User: A binder for this RNase H type-1 domain-containing protein has to fit a surface of strands, loops and helix, where nonpolar side chains lie among charged ones. How does a nanobody cover the former while accommodating the latter?

Target sequence: MKVYTDGSGNGKVCYVTADGRVRIKEYENVTNNEAEYLAVLLAVKELKGNLDVYSDSQLVVQQLNRKWSIRKDRLRKYAEMIWKHCEHRRVRFYWIPREKNPAGKVLG

Starting nanobody: EVQLVESGGGLVQTGDSLRLSCAASGSSGLIIVMAWFRQAPGKQRELVARVIGETFTTYADFAKVRFTISRDTAKQTVYLQMSSLRPEDTAVYYCAVLYDGEDYWGQGTQVTVSS

Computed backbone of the complex, before any changes:
Amino acid sequence: MKVYTDGSGNGKVCYVTADGRVRIKEYENVTNNEAEYLAVLLAVKELKGNLDVYSDSQLVVQQLNRKWSIRKDRLRKYAEMIWKHCEHRRVRFYWIPREKNPAGKVLG
Amino acid sequence: EVQLVESGGGLVQTGDSLRLSCAASGSSGLIIVMAWFRQAPGKQRELVARVIGETFTTYADFAKVRFTISRDTAKQTVYLQMSSLRPEDTAVYYCAVLYDGEDYWGQGTQVTVSS
């Protein structure tokens, strides 16, 4: 199933599924990058089965695909939680431009 | 390729109501984002309302009270119910969708509100 994620530095995160589900959650005291990670974590935590996860954050996508190192401890912790929730299923992470991300239209 | 057909525009009086419709065809899956925009003469095109997924809606400030966006998912059709119309609502109203990473636009339908 395709799922689109977005996170904002004001602490709002969301995911939108290809079948039209919209989920919003708010977090206190998070950076833009942390919010982007938390949007992905929310999606993989709540959605079951094989997922194609789309984010407009190159950093999040490249770090979750293990192509970039993760230097920030809080981001590494979120990545490890995401990978744990992806065990025993196929979860793939893809980048998309912000203008093509339906989840961005929820938060904007 | 997605095609959009708008209808429901016309000439009305101040205080009247009008319902715009936009039917989408040519998609193989759910169109996640459907929206109405408008453009008055000499002004930039502006968002009126958006529906995301099945029921999540957002509105421009000027539209929040007087306009309602809705969709029929089975028909892939989006509606704009406009109430208490004012002369400043006079514009071409465009249907727009985001599908499979691409934006699609209708030809527009004219709404003219006379005093």

Model: Substitutions let us probe that, with each variant compared against the best design so far. Every structure and binding outcome here is computed, and none is measured. Numbering runs sequentially along each chain, without an antibody scheme, and substitutions are always in the binder.

User: In CDR3, L98 rests against the target's K100 and P102. Which direction does binding move with L98I?

Model: Sharply downward, by prediction. The variant has no reliable placement on the target. Isoleucine is just as nonpolar but branches closer to the backbone, so shape probably matters here.

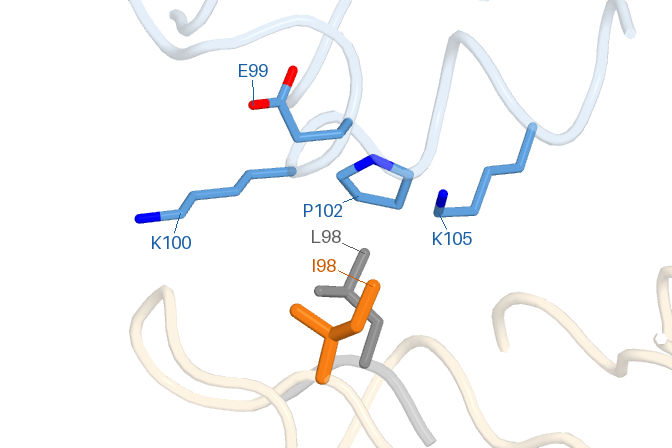
L98I beside target E99, K100, P102 and K105, with the old side chain gray, the new one orange and target residues blue. These views use one predicted model apiece and draw its polar contacts as dashes; a bond that most other predictions lack is treated as absent in the text.

User: F56, in CDR2, covers the target's V22, I24 and V106. Is F56D enhancing, neutral or detrimental?

Model: Strongly detrimental to predicted affinity, with no dependable model of the complex. Aspartate is short and charged, and would likely give up water without finding a partner on this nonpolar patch.

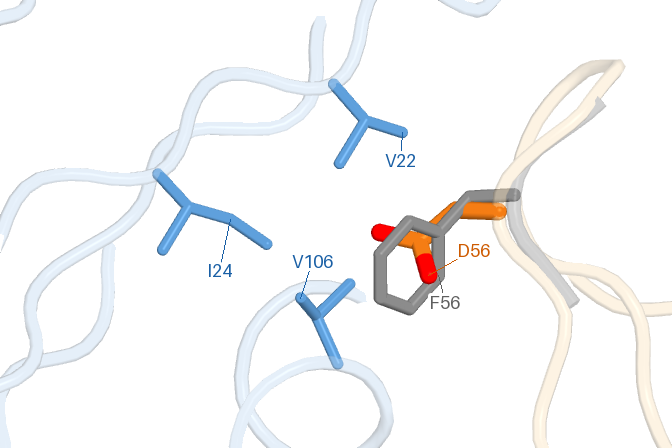
F56D, laid onto the earlier design's pose, with target V22, I24 and V106.

User: R50 lies against the target's K105, putting positive charges close together. Should I expect R50E to boost binding?

Model: No, expect no change. E50 only grazes K105 and forms no salt bridge. Elsewhere, the binder's E54 settles against target G20, while its L98 loses target P102. Relief from repulsion may be offset by lost packing. The starting design stays.

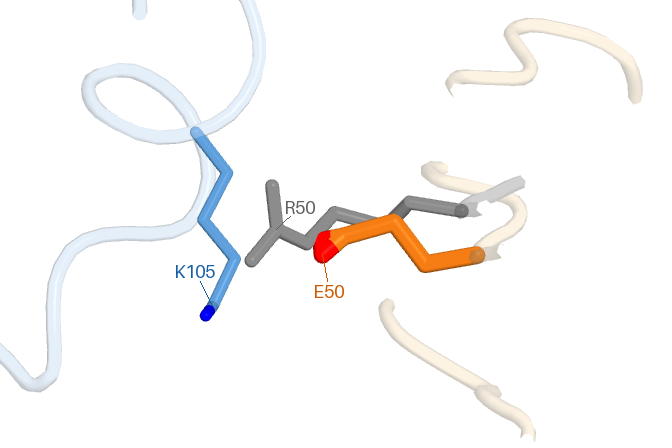
R50E beside target K105.

User: E54 makes a backbone-to-backbone hydrogen bond with the target's G20. What's the likely effect of E54V?

Model: Likely a gain in binding. V54 keeps that bond and also nestles against G20. Glycine leaves the target's backbone exposed, and a compact nonpolar side chain may cover it better than glutamate does. This variant becomes the best design so far.

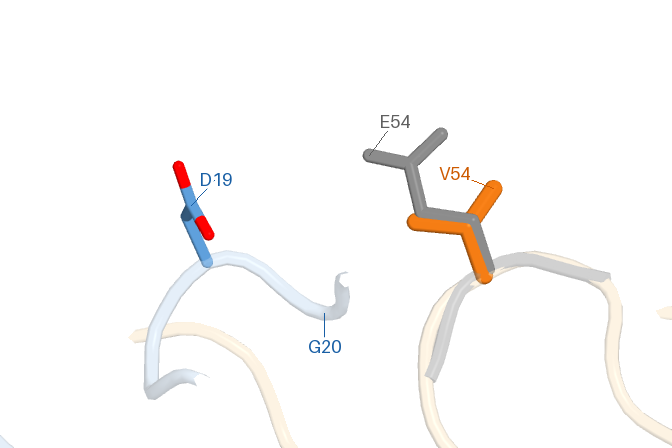
E54V near target D19 and G20.

User: Back at R50, alongside the target's K105, which way does binding move with R50K?

Model: Downward, in the prediction. K50 hydrogen-bonds to the backbone of K105, but arginine's packing is gone. Glutamate also gives up most of that packing without a predicted penalty, so lysine may suffer from losing it while staying positive.

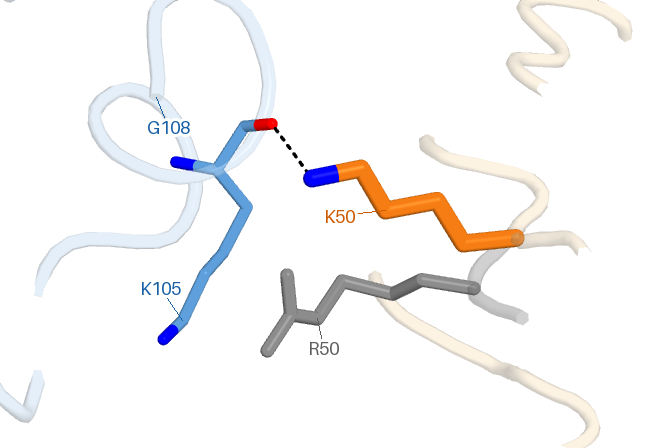
R50K with target K105 and G108.

User: V54 contacts the target's G20, F56 covers its V22, I24 and V106, and the binder's D100 now forms a salt bridge with target K2. How would you classify V54S, F56L and D100W together?

Model: Heavily detrimental, as modelled, with no trustworthy binding geometry. Smaller side chains at 54 and 56 could cover less surface, and tryptophan cannot keep the salt bridge, but their separate costs are unknown.

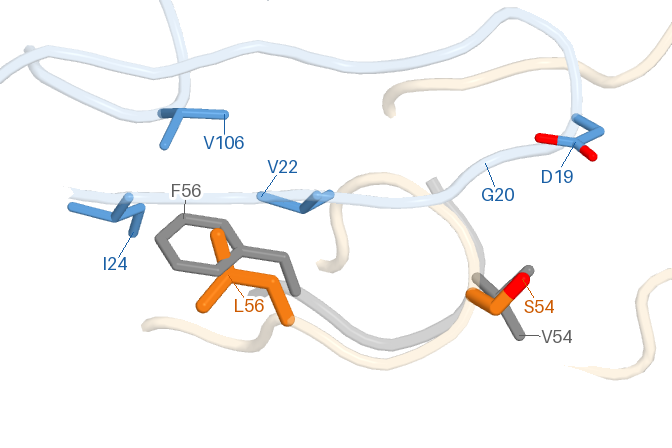
F56L and V54S near target D19, G20, V22, I24 and V106.

User: I52 sits against the target's V16, K105 and V106. Should I expect a boost from I52M?

Model: No, expect a steep decline. The binder's position becomes uncertain. Methionine is longer and more flexible, and may fit poorly where isoleucine's compact branch sits.

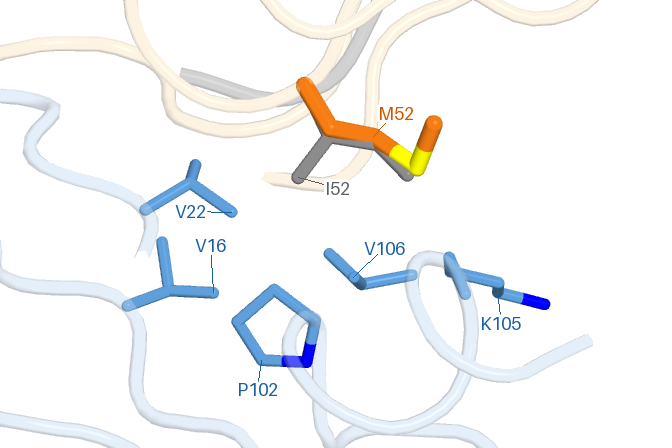
I52M among target V16, V22, P102, K105 and V106.

User: G53 only brushes the target's G20 and V22. What is G53R likely to do?

Model: It likely causes a large loss in binding, and no convincing complex emerges. There may be no room for arginine, or the loop may need a backbone conformation that glycine adopts more easily.

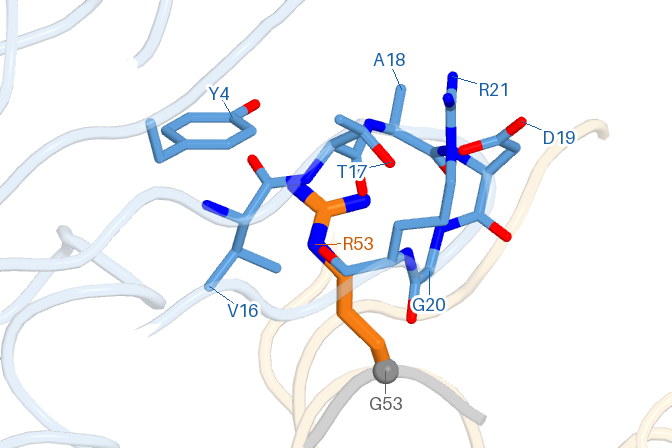
G53R, laid onto the earlier design's pose, near target Y4 and the stretch from V16 to R21.

User: L30 leans on the target's D19, I52 meets its V16, K105 and V106, and the binder's G101 has a backbone hydrogen bond to target K100. Where does binding go with L30V, I52L and G101R?

Model: Far downward, by prediction, with no well-defined arrangement of the chains. Altered branching at 52 or a positive charge near target K100 could contribute, but no substitution can be singled out.

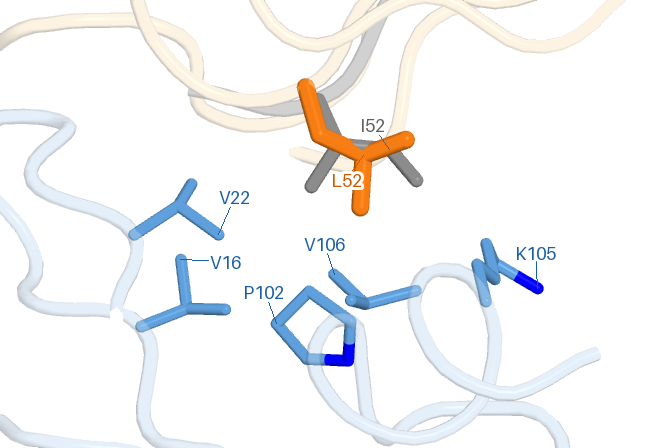
I52L with target V16, V22, P102, K105 and V106.

User: In CDR1, I32 touches the target's Y4 and P102. Is I32E enhancing, neutral or detrimental?

Model: Strongly detrimental to computed affinity. E32 hydrogen-bonds to Y4 and still touches P102, but that bond probably cannot repay the cost of moving a carboxylate from water into largely nonpolar surroundings.

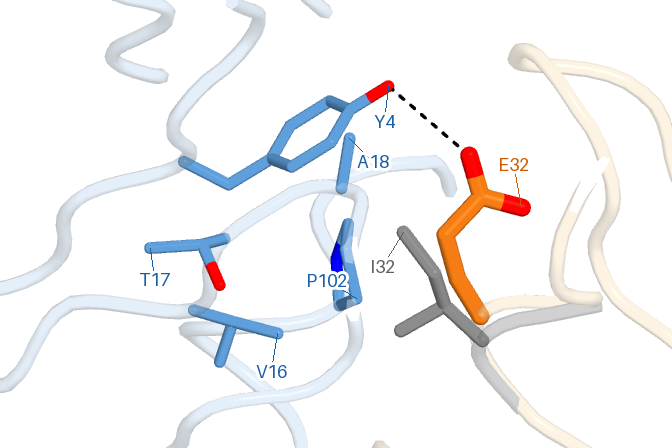
I32E among target Y4, V16, T17, A18 and P102.

User: Returning to L98, against the target's K100 and P102, should I expect L98N to help?

Model: No, expect a decline. N98 lies against target K105 instead. The binder's E102 loses its salt bridge to target K100, I52 loses target V16, and R50's charge moves away from K105. Asparagine branches like leucine but is polar, which may explain why it is predicted to cost less than isoleucine yet still falls short.

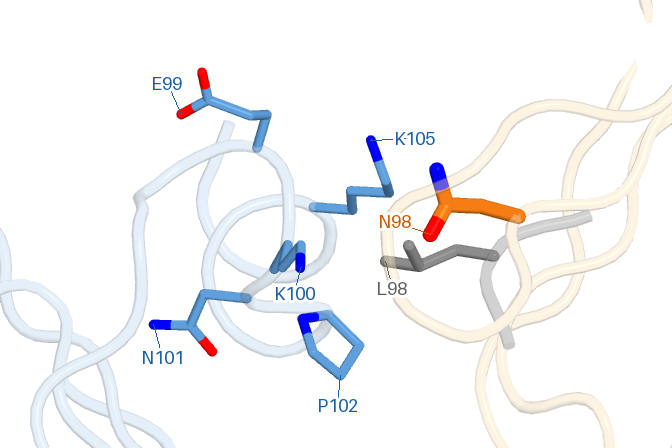
L98N near target E99, K100, N101, P102 and K105.

User: R50 flanks the target's K105, I52 contacts its V16, K105 and V106, and V54 meets its G20. What's the likely effect of R50E, I52Y and V54T?

Model: Likely a major loss in binding, with no credible docked structure. R50E alone is predicted to be neutral, so crowding by tyrosine is a reasonable suspect, though threonine or the combination could be responsible.

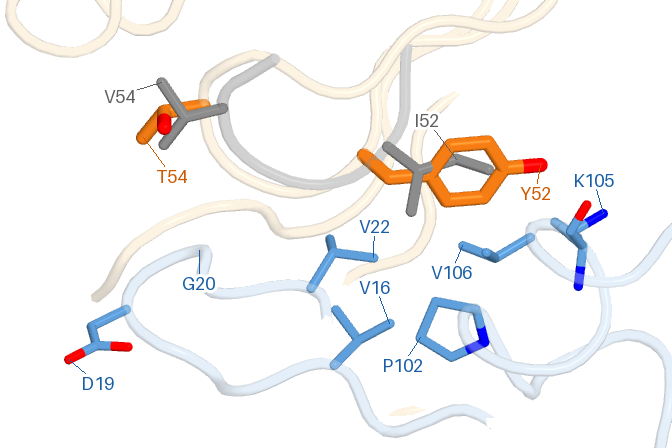
I52Y and V54T near target V16, D19, G20, V22, P102, K105 and V106.

User: With I52 still against the target's V16, K105 and V106, which direction does binding move with I52V?

Model: Nowhere; predicted binding stays about flat. V52 reaches the same residues. Unlike methionine, valine shares isoleucine's branch next to the backbone, which may be the feature that counts. The best design so far keeps I52.

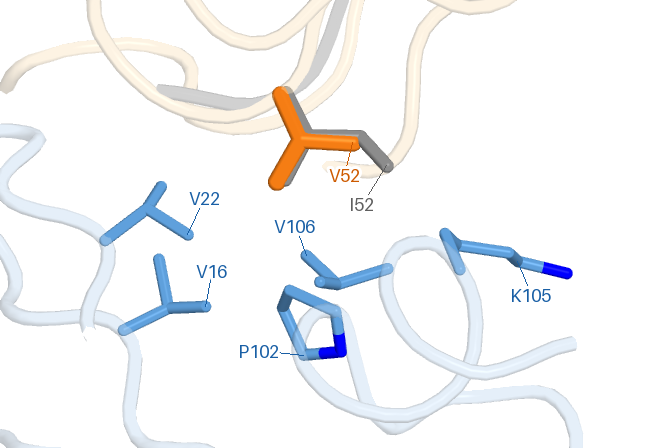
I52V among target V16, V22, P102, K105 and V106.

User: G53 has only glancing contact with the target's G20 and V22. How would you classify G53H?

Model: Severely detrimental in the prediction, which cannot place the binder with confidence. Histidine is shorter than arginine and mostly uncharged, so bulk or backbone strain seems a better explanation than charge.

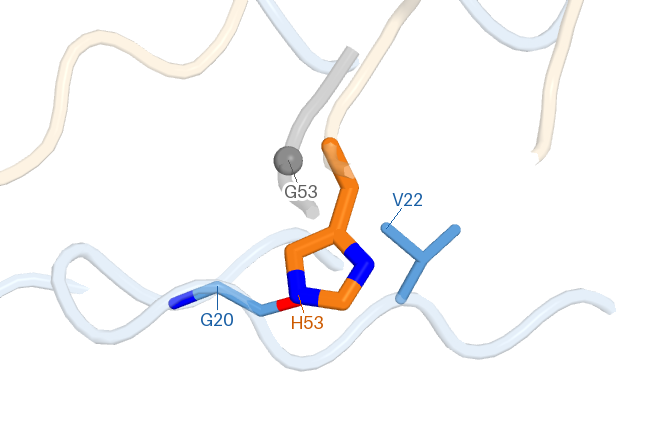
G53H beside target G20 and V22.

User: F56 spans the target's V22, I24 and V106. Should I expect F56M to strengthen binding?

Model: No, expect a large decline. M56 retains V22 and V106 but misses I24. The binder's V33 also loses target K105, and I52 loses target V16. Nonpolar character alone seems insufficient, and the broad ring may help seat its neighbors too.

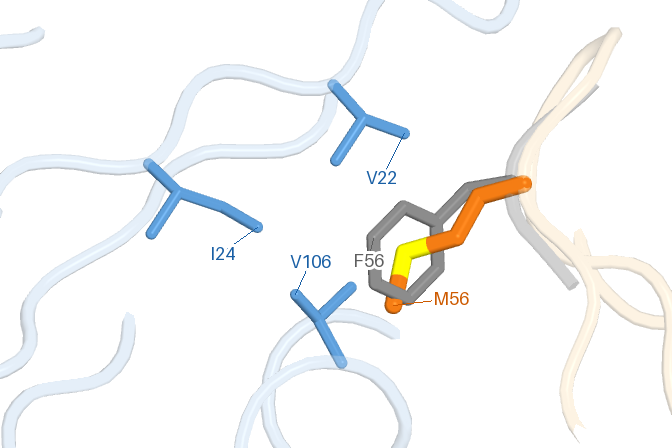
F56M with target V22, I24 and V106.

User: What's the likely effect of I32L, given that I32 meets the target's Y4 and P102?

Model: Likely a gain in binding. L32 keeps both and also reaches target V16 and A18. Leucine branches farther from the backbone, which apparently fills this nonpolar space better. The best design so far now carries I32L and E54V.

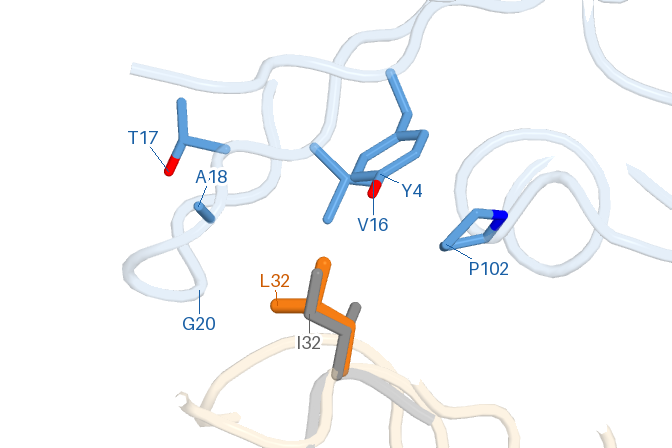
I32L among target Y4, V16, T17, A18, G20 and P102.

User: G53 skims the target's G20 and V22. Which way does binding move with G53F?

Model: Steeply downward, as computed, and the complex has no reliable geometry. Charged, polar and nonpolar replacements all fare similarly, suggesting limited room or a need for glycine's flexibility. All are bulky, however, so small side chains remain untested.

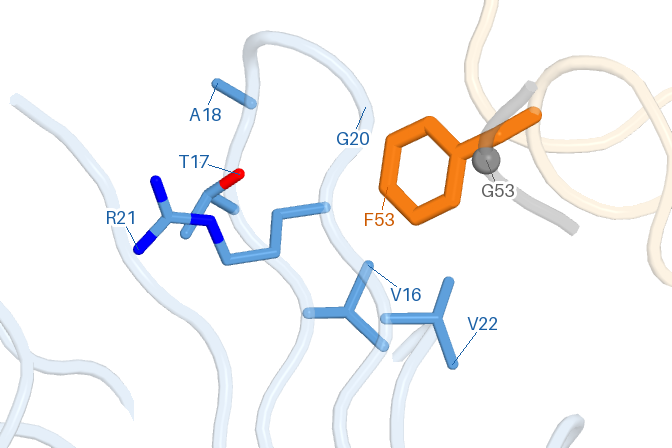
G53F near target V16, T17, A18, G20, R21 and V22.

User: L30 rests on the target's D19. Is L30R enhancing, neutral or detrimental?

Model: Detrimental to predicted affinity. R30 stays against D19 and hydrogen-bonds to its backbone, but makes no salt bridge despite the opposite charges. These contacts don't explain the decline.

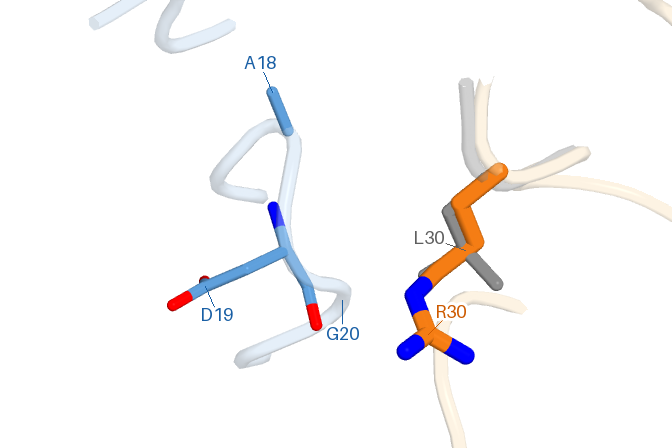
L30R beside target A18, D19 and G20.

User: T55 has no consistent target contact. The binder's G101 makes a backbone hydrogen bond to target K100, and its E102 forms a salt bridge with that lysine. Should I expect T55G, G101L and E102K to boost binding?

Model: Yes, a boost is likely, and all three are carried forward. G55 still has no regular partner. L101 lies against target I96 and no longer bonds to K100. K102 hardly reaches K100, but the binder's D103 takes over the salt bridge. Adding nonpolar contact while keeping a charge pair could explain the gain, though no substitution is tested alone.

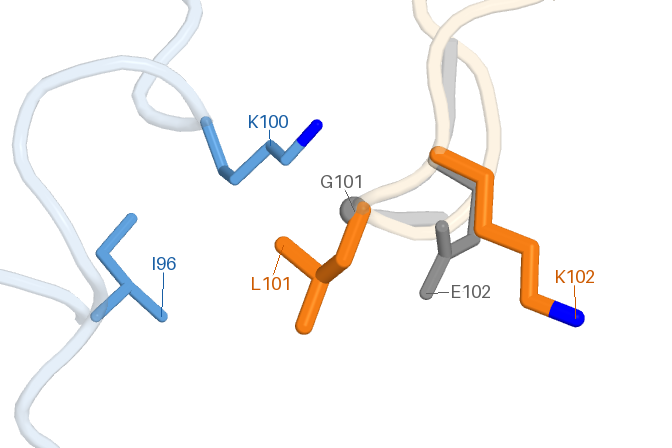
G101L and E102K with target I96 and K100.

User: Which design is best overall?

Model: The one carrying I32L, E54V, T55G, G101L and E102K. It is predicted to bind far better than the starting nanobody, and its interface is modelled with confidence.

Final sequence: EVQLVESGGGLVQTGDSLRLSCAASGSSGLILVMAWFRQAPGKQRELVARVIGVGFTTYADFAKVRFTISRDTAKQTVYLQMSSLRPEDTAVYYCAVLYDLKDYWGQGTQVTVSS

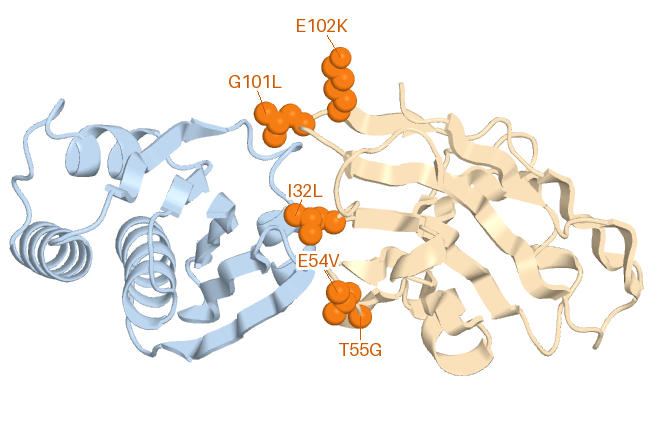
The final complex, with the target pale blue, the binder pale orange and side chains that differ from the start as orange spheres.

User: What does this target want from a binder?

Model: The predictions favor nonpolar side chains of particular shapes. In CDR1, leucine at 32 fits the target's Y4, V16, A18 and P102, while V33 adjoins target P102 and K105, and L30 covers target D19. In CDR2, they favor isoleucine or valine at 52 against target V16, K105 and V106, glycine at 53, valine at 54 with its backbone bonded to target G20, and phenylalanine at 56 across target V22, I24 and V106. Position 50 accepts arginine or glutamate.

In CDR3, they favor leucine at 98 against target K100 and P102. Leucine at 101 on target I96 and an acidic partner for target K100 also feature, though their support comes from a combined variant.

The predictions argue against acidic residues at binder positions 32 and 56, bulk at 53, methionine at 52 or 56, isoleucine or asparagine at 98, lysine at 50 and arginine at 30. A new hydrogen bond is no guarantee of better predicted binding here, and even exchanging leucine and isoleucine can help or hurt, depending on the space to be filled.